Mutating a nanobody against an aldehyde-activating protein

A phenylalanine sits on one strand of the site studied here, offering its aromatic ring among small aliphatic side chains and polar loops. The target is an aldehyde-activating protein from a Gammaproteobacteria bacterium, possibly just one domain of it, and the binder is a 114-residue nanobody. Nothing here is measured: the structures are computed, and every judgment about binding is inferred from them.

Target sequence: MNYEGGCFCGKVRYAFEAGDISCADCHCTMCRRTSGAPYVSWLVVPDKAFSYTGDAPKQLQSSDDGTRFFCGDCGTPVACTNKSHPEIVDVTLGSMDRPEAFTPTFTVFEDTKLPFVLTHALNKD

Starting nanobody: QVQLQESGGGLVQAGGSLRLSCAASGSDYRPYLAGWYRQAPGKQREFVAISVDKTILYAGSVKGRFTISRDNAKNTVYLQMNSLEPEDTAVYYCNVIVADKHYWGQGTQVTVSA

Predicted starting complex, target first:
């Protein structure tokens, strides 16, 4: 299955080909501050399947191991990588052309989740 | 706090099979990422297989021969290794990420003889 997405202004674009892809909601404080949203839904994508097809995004090292990618013109966050598992790139669900194709099934950093956010499921099966 | 215990390593002839297990103990075990890495003598630790829920990745050298799986009821991650080759000889390490912390097992030796 081929998937595409990009930033609000259209300059940063990406594509990936994948079968089953996990979607996870992250409630950590870094995701909140870097996006301005209460949490971020991420697609867990094999790095080898992922490529940028438009302009290269800007990068921000947000922790010792983590790097966040965003459009330098419009600010849309598009991806995140981590040196501890370099085989994976996390892609923001909200930057996908068809985000409705995915449903989050895993939640991380619930200890910093804002109390007004309702979790849809911790469905493991 | 998570403690990992690997098992299932050993000596096997080329073409054989082994199943590695990585059992976890401790409260609140809900791994975001579970994986297997290996290190042969004189080489750097290399990626073998990673599971993040539905997203599963394999190193090219093991794809089609190795299968990672989980049994959440037993808090255990498995690596089924088929069609073993002498080049698969290494210490195999279990790795998990729980609550943004990395945990590693002590390693289990796999030796594949010609």
């Amino acid at each position: 299955m081929n998937y595409e997405g990009g930033c609000f202004c259209g300059k940063v674009r990406y594509a990936f080909e994948a079968g089953d892809i996990s979607c996870a909601d992250c409630h950590c404080t870094m995701c909140r501050r870097t996006s301005g949203a209460p949490y971020v839904s991420w697609l867990v994508v094999p790095d080898k399947a992922f490529s940028y097809t438009g302009d290269a995004p800007k990068q921000l090292q947000s922790s010792d191991d983590g790097t966040r990618f965003f459009c330098g013109d419009c600010g849309t966050p598009v991806a995140c990588t981590n040196k501890s598992h370099p085989e994976i790139v996390d892609v923001t669900l909200g930057s996908m052309d068809r985000p409705e194709a995915f449903t989050p099934t895993f939640t991380v950093f619930e200890d910093t989740k804002l109390p007004f956010v309702l979790t849809h499921a911790l469905n493991k099966d | 706090q998570v403690q990992l215990q690997e098992s299932g390593g050993g000596l096997v002839q080329a073409g054989g099979s082994l199943r590695l297990s990585c059992a976890a103990s401790g409260s609140d075990y809900r791994p975001y990422l579970a994986g297997w890495y290996r290190q042969a003598p004189g080489k750097q630790r290399e990626f073998v297989a990673i599971s993040v829920d539905k997203t599963i990745l394999y190193a090219g050298s093991v794809k089609g021969r190795f299968t990672i799986s989980r049994d959440n009821a037993k808090n255990t991650v498995y690596l089924q290794m088929n069609s073993l080759e002498p080049e698969d000889t290494a210490v195999y390490y279990c790795n998990v990420i729980v609550a943004d912390k990395h945990y590693w097992g002590q390693g289990t030796q796999v030796t594949v003889s010609a």

Numbering runs sequentially along each chain, without an antibody scheme. At the start, the binder's CDR1 reaches target F106, V108 and H85, its CDR2 lies along target S22, V44 and P46, and its CDR3 meets target S84 and F109. Each mutant is built from, and compared with, the best design so far, called the incumbent. Mutations are always in the binder.

1. Y32L and D100L replace a CDR1 tyrosine resting on target F106 and V108 and a CDR3 aspartate lying against target F109. The predicted consequence is weakened binding, so the starting design stays. The mutant has no reliable placement on the target. Leucine offers neither a broad ring nor a polar tip, but either loss could be responsible.

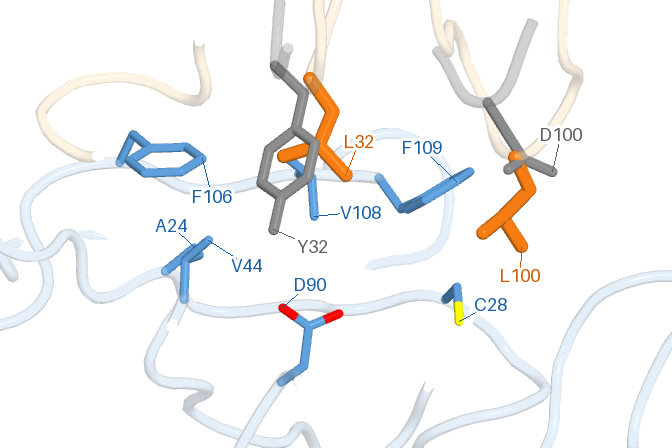
Y32L and D100L near target F106, V108 and F109, with old side chains gray, new ones orange and target residues blue. Throughout, dashed lines are the polar contacts of just the one model drawn; a bond that most other predictions lack is treated as absent in the text.

2. D28S changes a CDR1 residue with no steady contact, and D53V replaces a CDR2 aspartate that touches target S22 and hydrogen-bonds to target T105. The model suggests that the pair leaves affinity higher than before, and both are carried forward. S28 still has no steady partner, while V53 gives up the hydrogen bond and lies against S22 and F106. A nonpolar group plausibly suits that ring better than a charge, though neither mutation is tested alone.

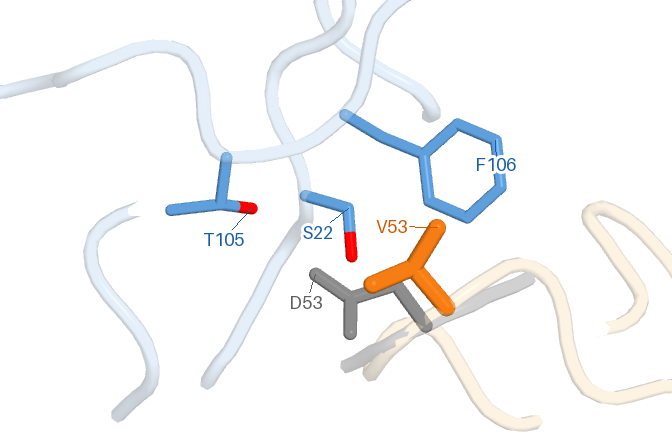
D53V beside target S22, T105 and F106.

3. P31W and V53F enlarge a proline that grazes target F106 and the valine touching target S22 and F106. When you put both into the binder, predicted affinity falls, and they are dropped. W31 finds no steady contact. F53 extends to target A24 and V108, but binder Y32 loses A24 and F106, and binder D100 loses a hydrogen bond to the target F109 backbone. The new ring may be competing for the tyrosine's space.

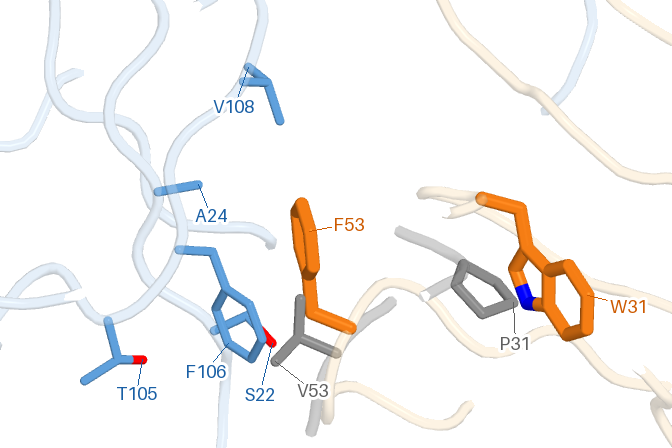
V53F and P31W with target S22, A24, F106 and V108.

4. Y32R alters the tyrosine covering target A24, F106 and V108. T55W replaces a CDR2 threonine that hydrogen-bonds to the backbone of target S22 and V44 and nestles against V44 and P46. Carrying both, the nanobody is predicted to be a much weaker binder than the incumbent. No dependable complex emerges. A charge on a nonpolar patch and a large ring in a close-fitting polar spot are both plausible causes.

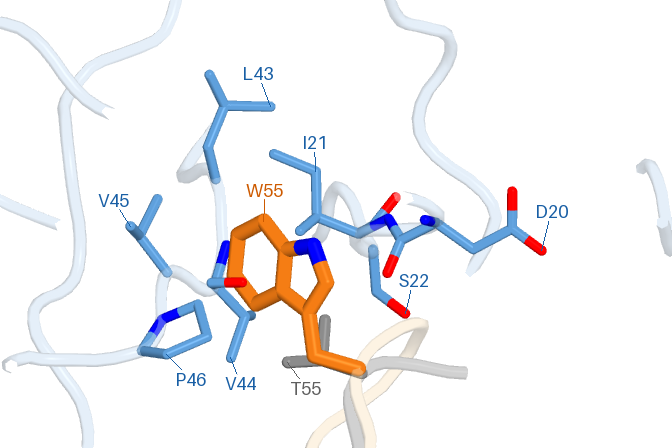
T55W, laid onto the earlier design's pose, near target S22, V44 and P46.

5. V52I adds a carbon to a CDR2 residue that touches target V44 and I88 and makes a backbone hydrogen bond to target S22. The computed consequence is weakened binding, and valine stays. I52 keeps all those contacts, and binder K54 even gains a salt bridge with target D20. The contacts do not explain the loss, although the space may simply fit valine better.

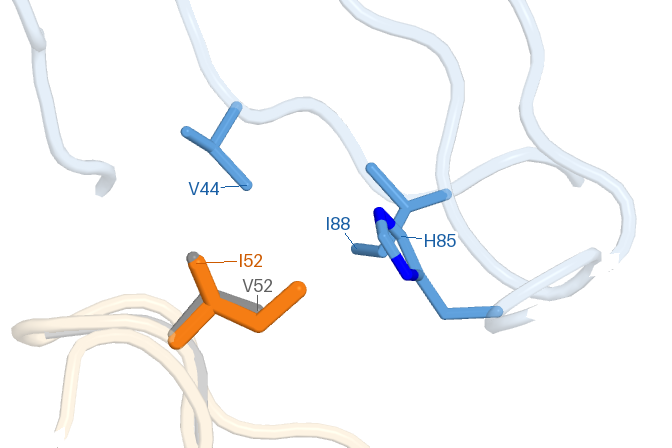
V52I among target V44, H85 and I88.

6. P31I replaces the CDR1 proline that just brushes target F106. The model suggests that this leaves affinity higher than before, making the mutant the new incumbent. I31 only brushes F106 too, and binder V53 loses its contact with target S22. Since no new contact accounts for the gain, it may come from a change in the loop's shape or freedom once proline is gone.

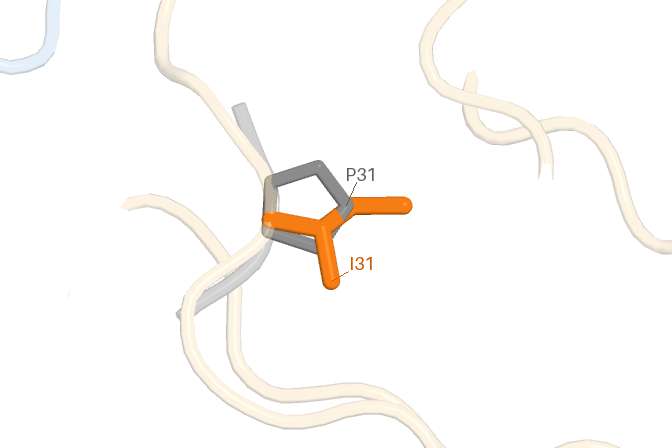
P31I, with no target residue close enough to be drawn.

7. T55E lengthens and charges the residue that bonds to the backbone of target S22 and V44 and sits against V44 and P46. When you put it into the binder, predicted affinity falls steeply, so threonine remains. The model can no longer place the binder with confidence. Glutamate probably cannot reproduce threonine's short-range hydrogen bonds, and it brings a charge to a largely nonpolar spot.

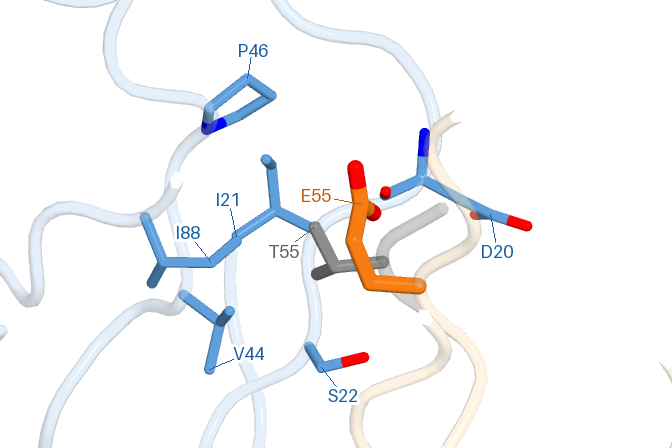
T55E near target D20, S22, V44 and P46.

8. D100S shortens an aspartate that touches target V108 and F109, hydrogen-bonds to the F109 backbone and lies near the like charge of target D111. Carrying it, the nanobody is expected to bind more weakly than the incumbent. S100 keeps the hydrogen bond and the F109 contact but loses V108, and binder T55 slips off target P46. Aspartate's fit apparently outweighs any repulsion from D111.

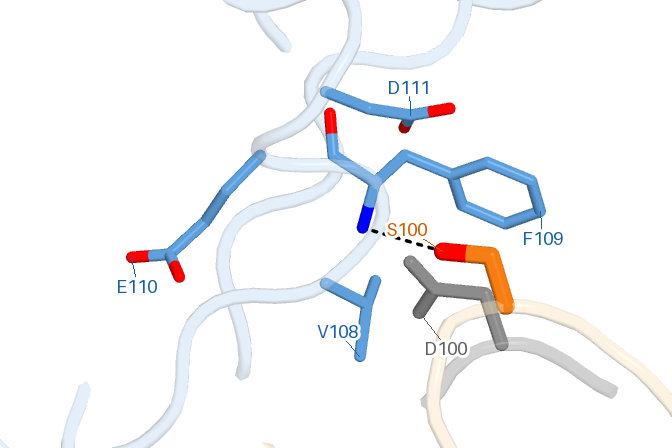
D100S beside target V108, F109 and D111.

9. R30F puts a ring in place of a CDR1 arginine lying against target F106 and N123. The predicted consequence is greatly weakened binding, and the mutation is discarded. F30 retains F106 but no longer touches N123. A long, flexible, positively charged side chain may be better suited to spanning an aromatic neighbor and a polar one.

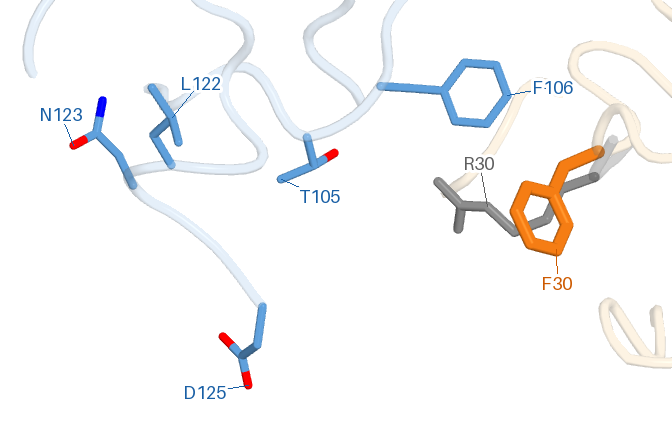
R30F near target F106 and N123.

10. R30K swaps that arginine, with its contacts to target F106 and N123, for lysine, while L33Y enlarges a CDR1 leucine resting on target H85. The model suggests that affinity stays about where it was, so the incumbent stands. K30 keeps both partners and adds a backbone-to-backbone hydrogen bond with N123, and Y33 still meets H85. Both appear tolerated, though opposing effects could be cancelling.

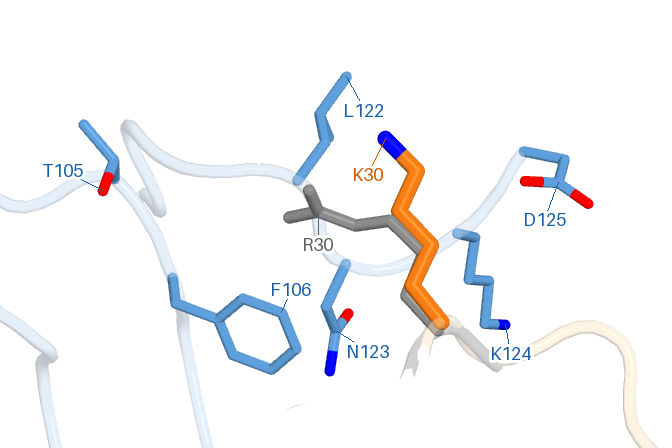
R30K near target F106, N123 and K124.

11. I31V trims the isoleucine grazing target F106, and D100A removes the carboxylate from the residue that touches target V108 and F109 and bonds to the F109 backbone. When you put both into the binder, computed affinity drops sharply, and neither is kept. V31 still grazes F106, but A100 retains only nonpolar contact with F109. Binder V52 and T55 also lose target I88 and P46, respectively. The missing hydrogen bond is a likely contributor, although I31V may share the blame.

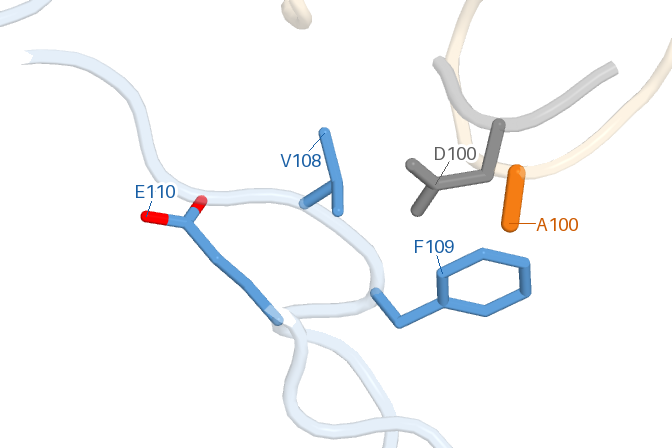
D100A beside target V108, F109 and E110.

12. I97A shrinks a CDR3 residue that makes only glancing contact with target H85. Carrying it, the nanobody is predicted to be a far weaker binder than the incumbent. A97 has no steady contact, binder I50 now meets H85, and binder R30 loses target N123. So large an effect from so light a contact suggests that isoleucine also supports the surrounding loops.

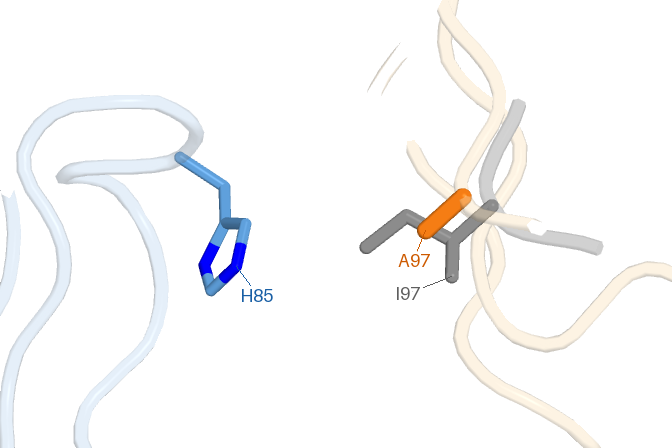
I97A near target H85.

13. V53P replaces the valine against target F106, and T55S removes a methyl group from the threonine held by target S22, V44 and P46. The modelled consequence is severely weakened binding, and the incumbent stays. The mutant settles into no trustworthy pose. Proline may distort CDR2, and serine keeps the hydroxyl but offers less nonpolar surface; this pair cannot tell those effects apart.

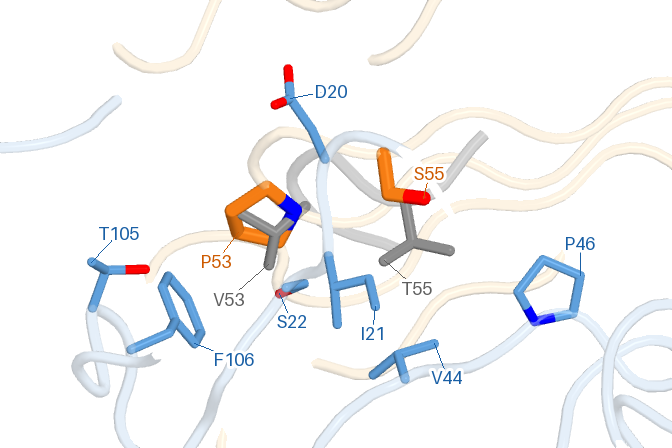
T55S and V53P with target S22, V44, P46 and F106.

14. L33I moves the branch point of the leucine resting on target H85. The model suggests that this leaves affinity much lower than before, so leucine is retained. I33 still touches H85, as binder I50 now does, so the contacts offer little explanation. Leucine and the apparently tolerated tyrosine both branch farther from the backbone, hinting that shape near the main chain matters here.

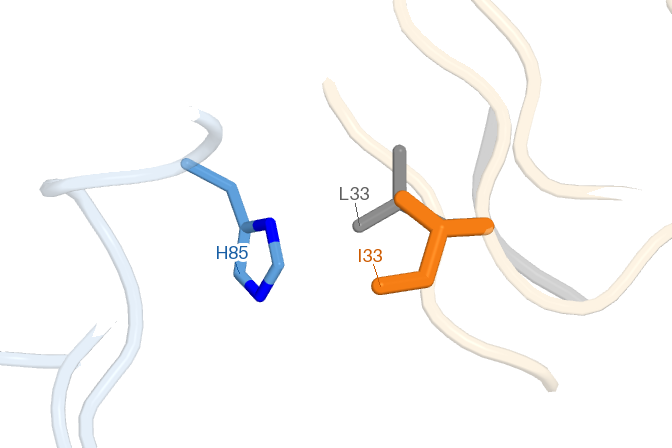
L33I beside target H85.

15. Y29R changes a CDR1 tyrosine skimming target N123 and K124, and H102D changes a CDR3 histidine skimming target S84 and H85. When you put both into the binder, predicted affinity rises, and this becomes the incumbent. R29 lightly touches target T107 and E110, and D102 lightly touches H85. Binder N95 gains a hydrogen bond to H85 and binder I97 settles against it, while binder V52 loses target I88. A better seat for H85 or attraction between R29 and E110 could explain the gain, but neither mutation is isolated.

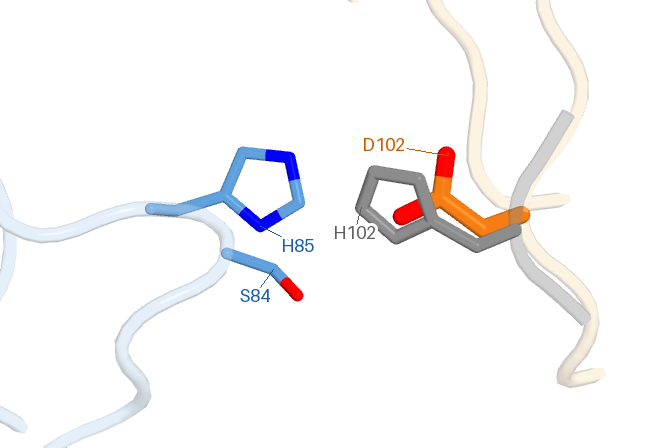
H102D near target S84 and H85.

16. I31F and I97F put rings in place of isoleucines that graze target F106 and rest on target H85, respectively. Carrying both, the nanobody is expected to bind more weakly than the incumbent. F31 still only grazes F106, while F97 trades H85 for target F109. Binder Y37 picks up H85, but binder T55 loses target P46 and its hydrogen bond to the target V44 backbone. The added bulk may shift the binder at the expense of CDR2.

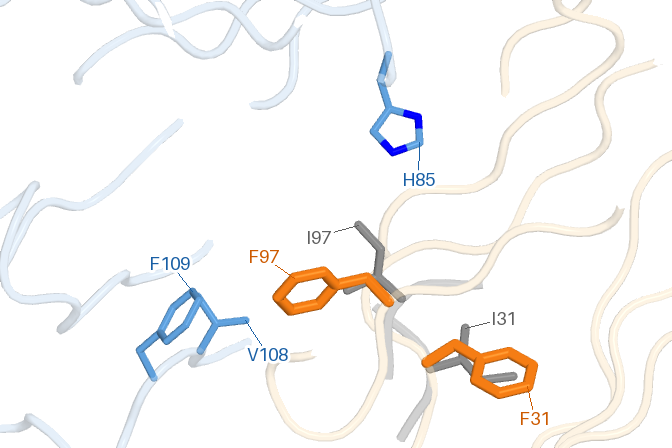
I97F and I31F with target H85, V108 and F109.

17. L57V shortens a CDR2 leucine lying against target P46 and E87. The predicted consequence is strengthened binding, and the mutation is kept. V57 holds both partners, while binder V52, V53 and T55 gain contact with target I88, S22 and I21, respectively. The backbones of V52 and T55 lose their hydrogen bonds to S22. The smaller side chain may let the loop fit more snugly, outweighing those losses.

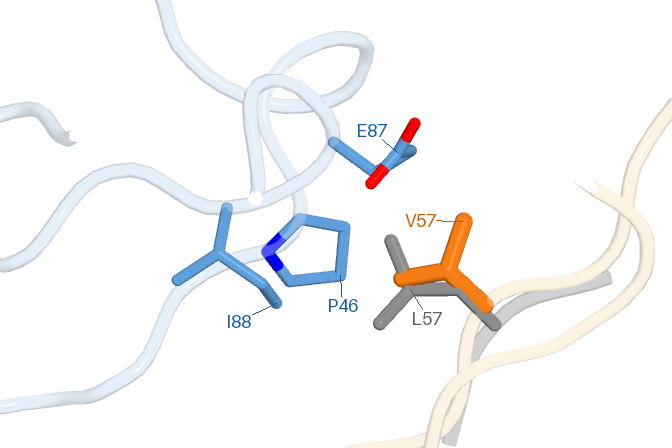
L57V among target P46, E87 and I88.

The best design overall carries D28S, Y29R, P31I, D53V, L57V and H102D. It has a confidently modelled interface and is predicted to bind far better than the starting nanobody.

Final nanobody: QVQLQESGGGLVQAGGSLRLSCAASGSSRRIYLAGWYRQAPGKQREFVAISVVKTIVYAGSVKGRFTISRDNAKNTVYLQMNSLEPEDTAVYYCNVIVADKDYWGQGTQVTVSA

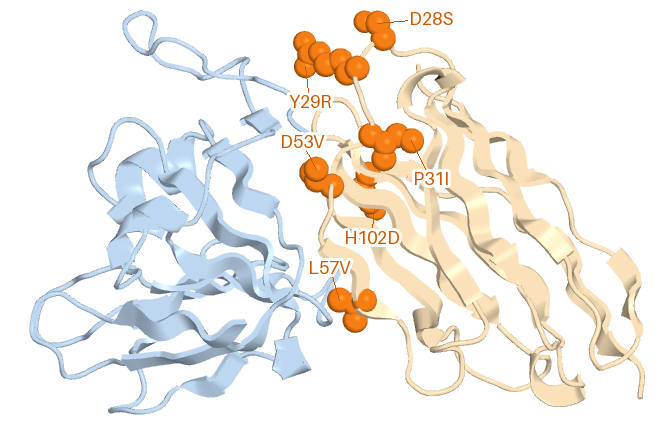
The final complex, with the target pale blue, the binder pale orange and side chains that differ from the start shown as orange spheres.

Against this target, the predictions favor a compact CDR2 along the S22, V44 and P46 surface. Binder T55 supplies hydrogen bonds to the target backbone, with small nonpolar valines at 52, 53 and 57 around it. At target F106, they favor binder Y32 covering the nonpolar patch, isoleucine over proline at 31, and a long basic side chain at 30. Target H85 is best served by binder L33 and I97 with a hydrogen bond from N95, and the target F109 backbone by binder D100.

The predictions argue against glutamate at binder position 55, isoleucine at 33 or 52, phenylalanine at 30, and shrinking 97 or 100. Large rings at 31, 53, 55 and 97 also fare poorly, though only in paired mutations. Overall, they favor side chains that fit closely without displacing their neighbors.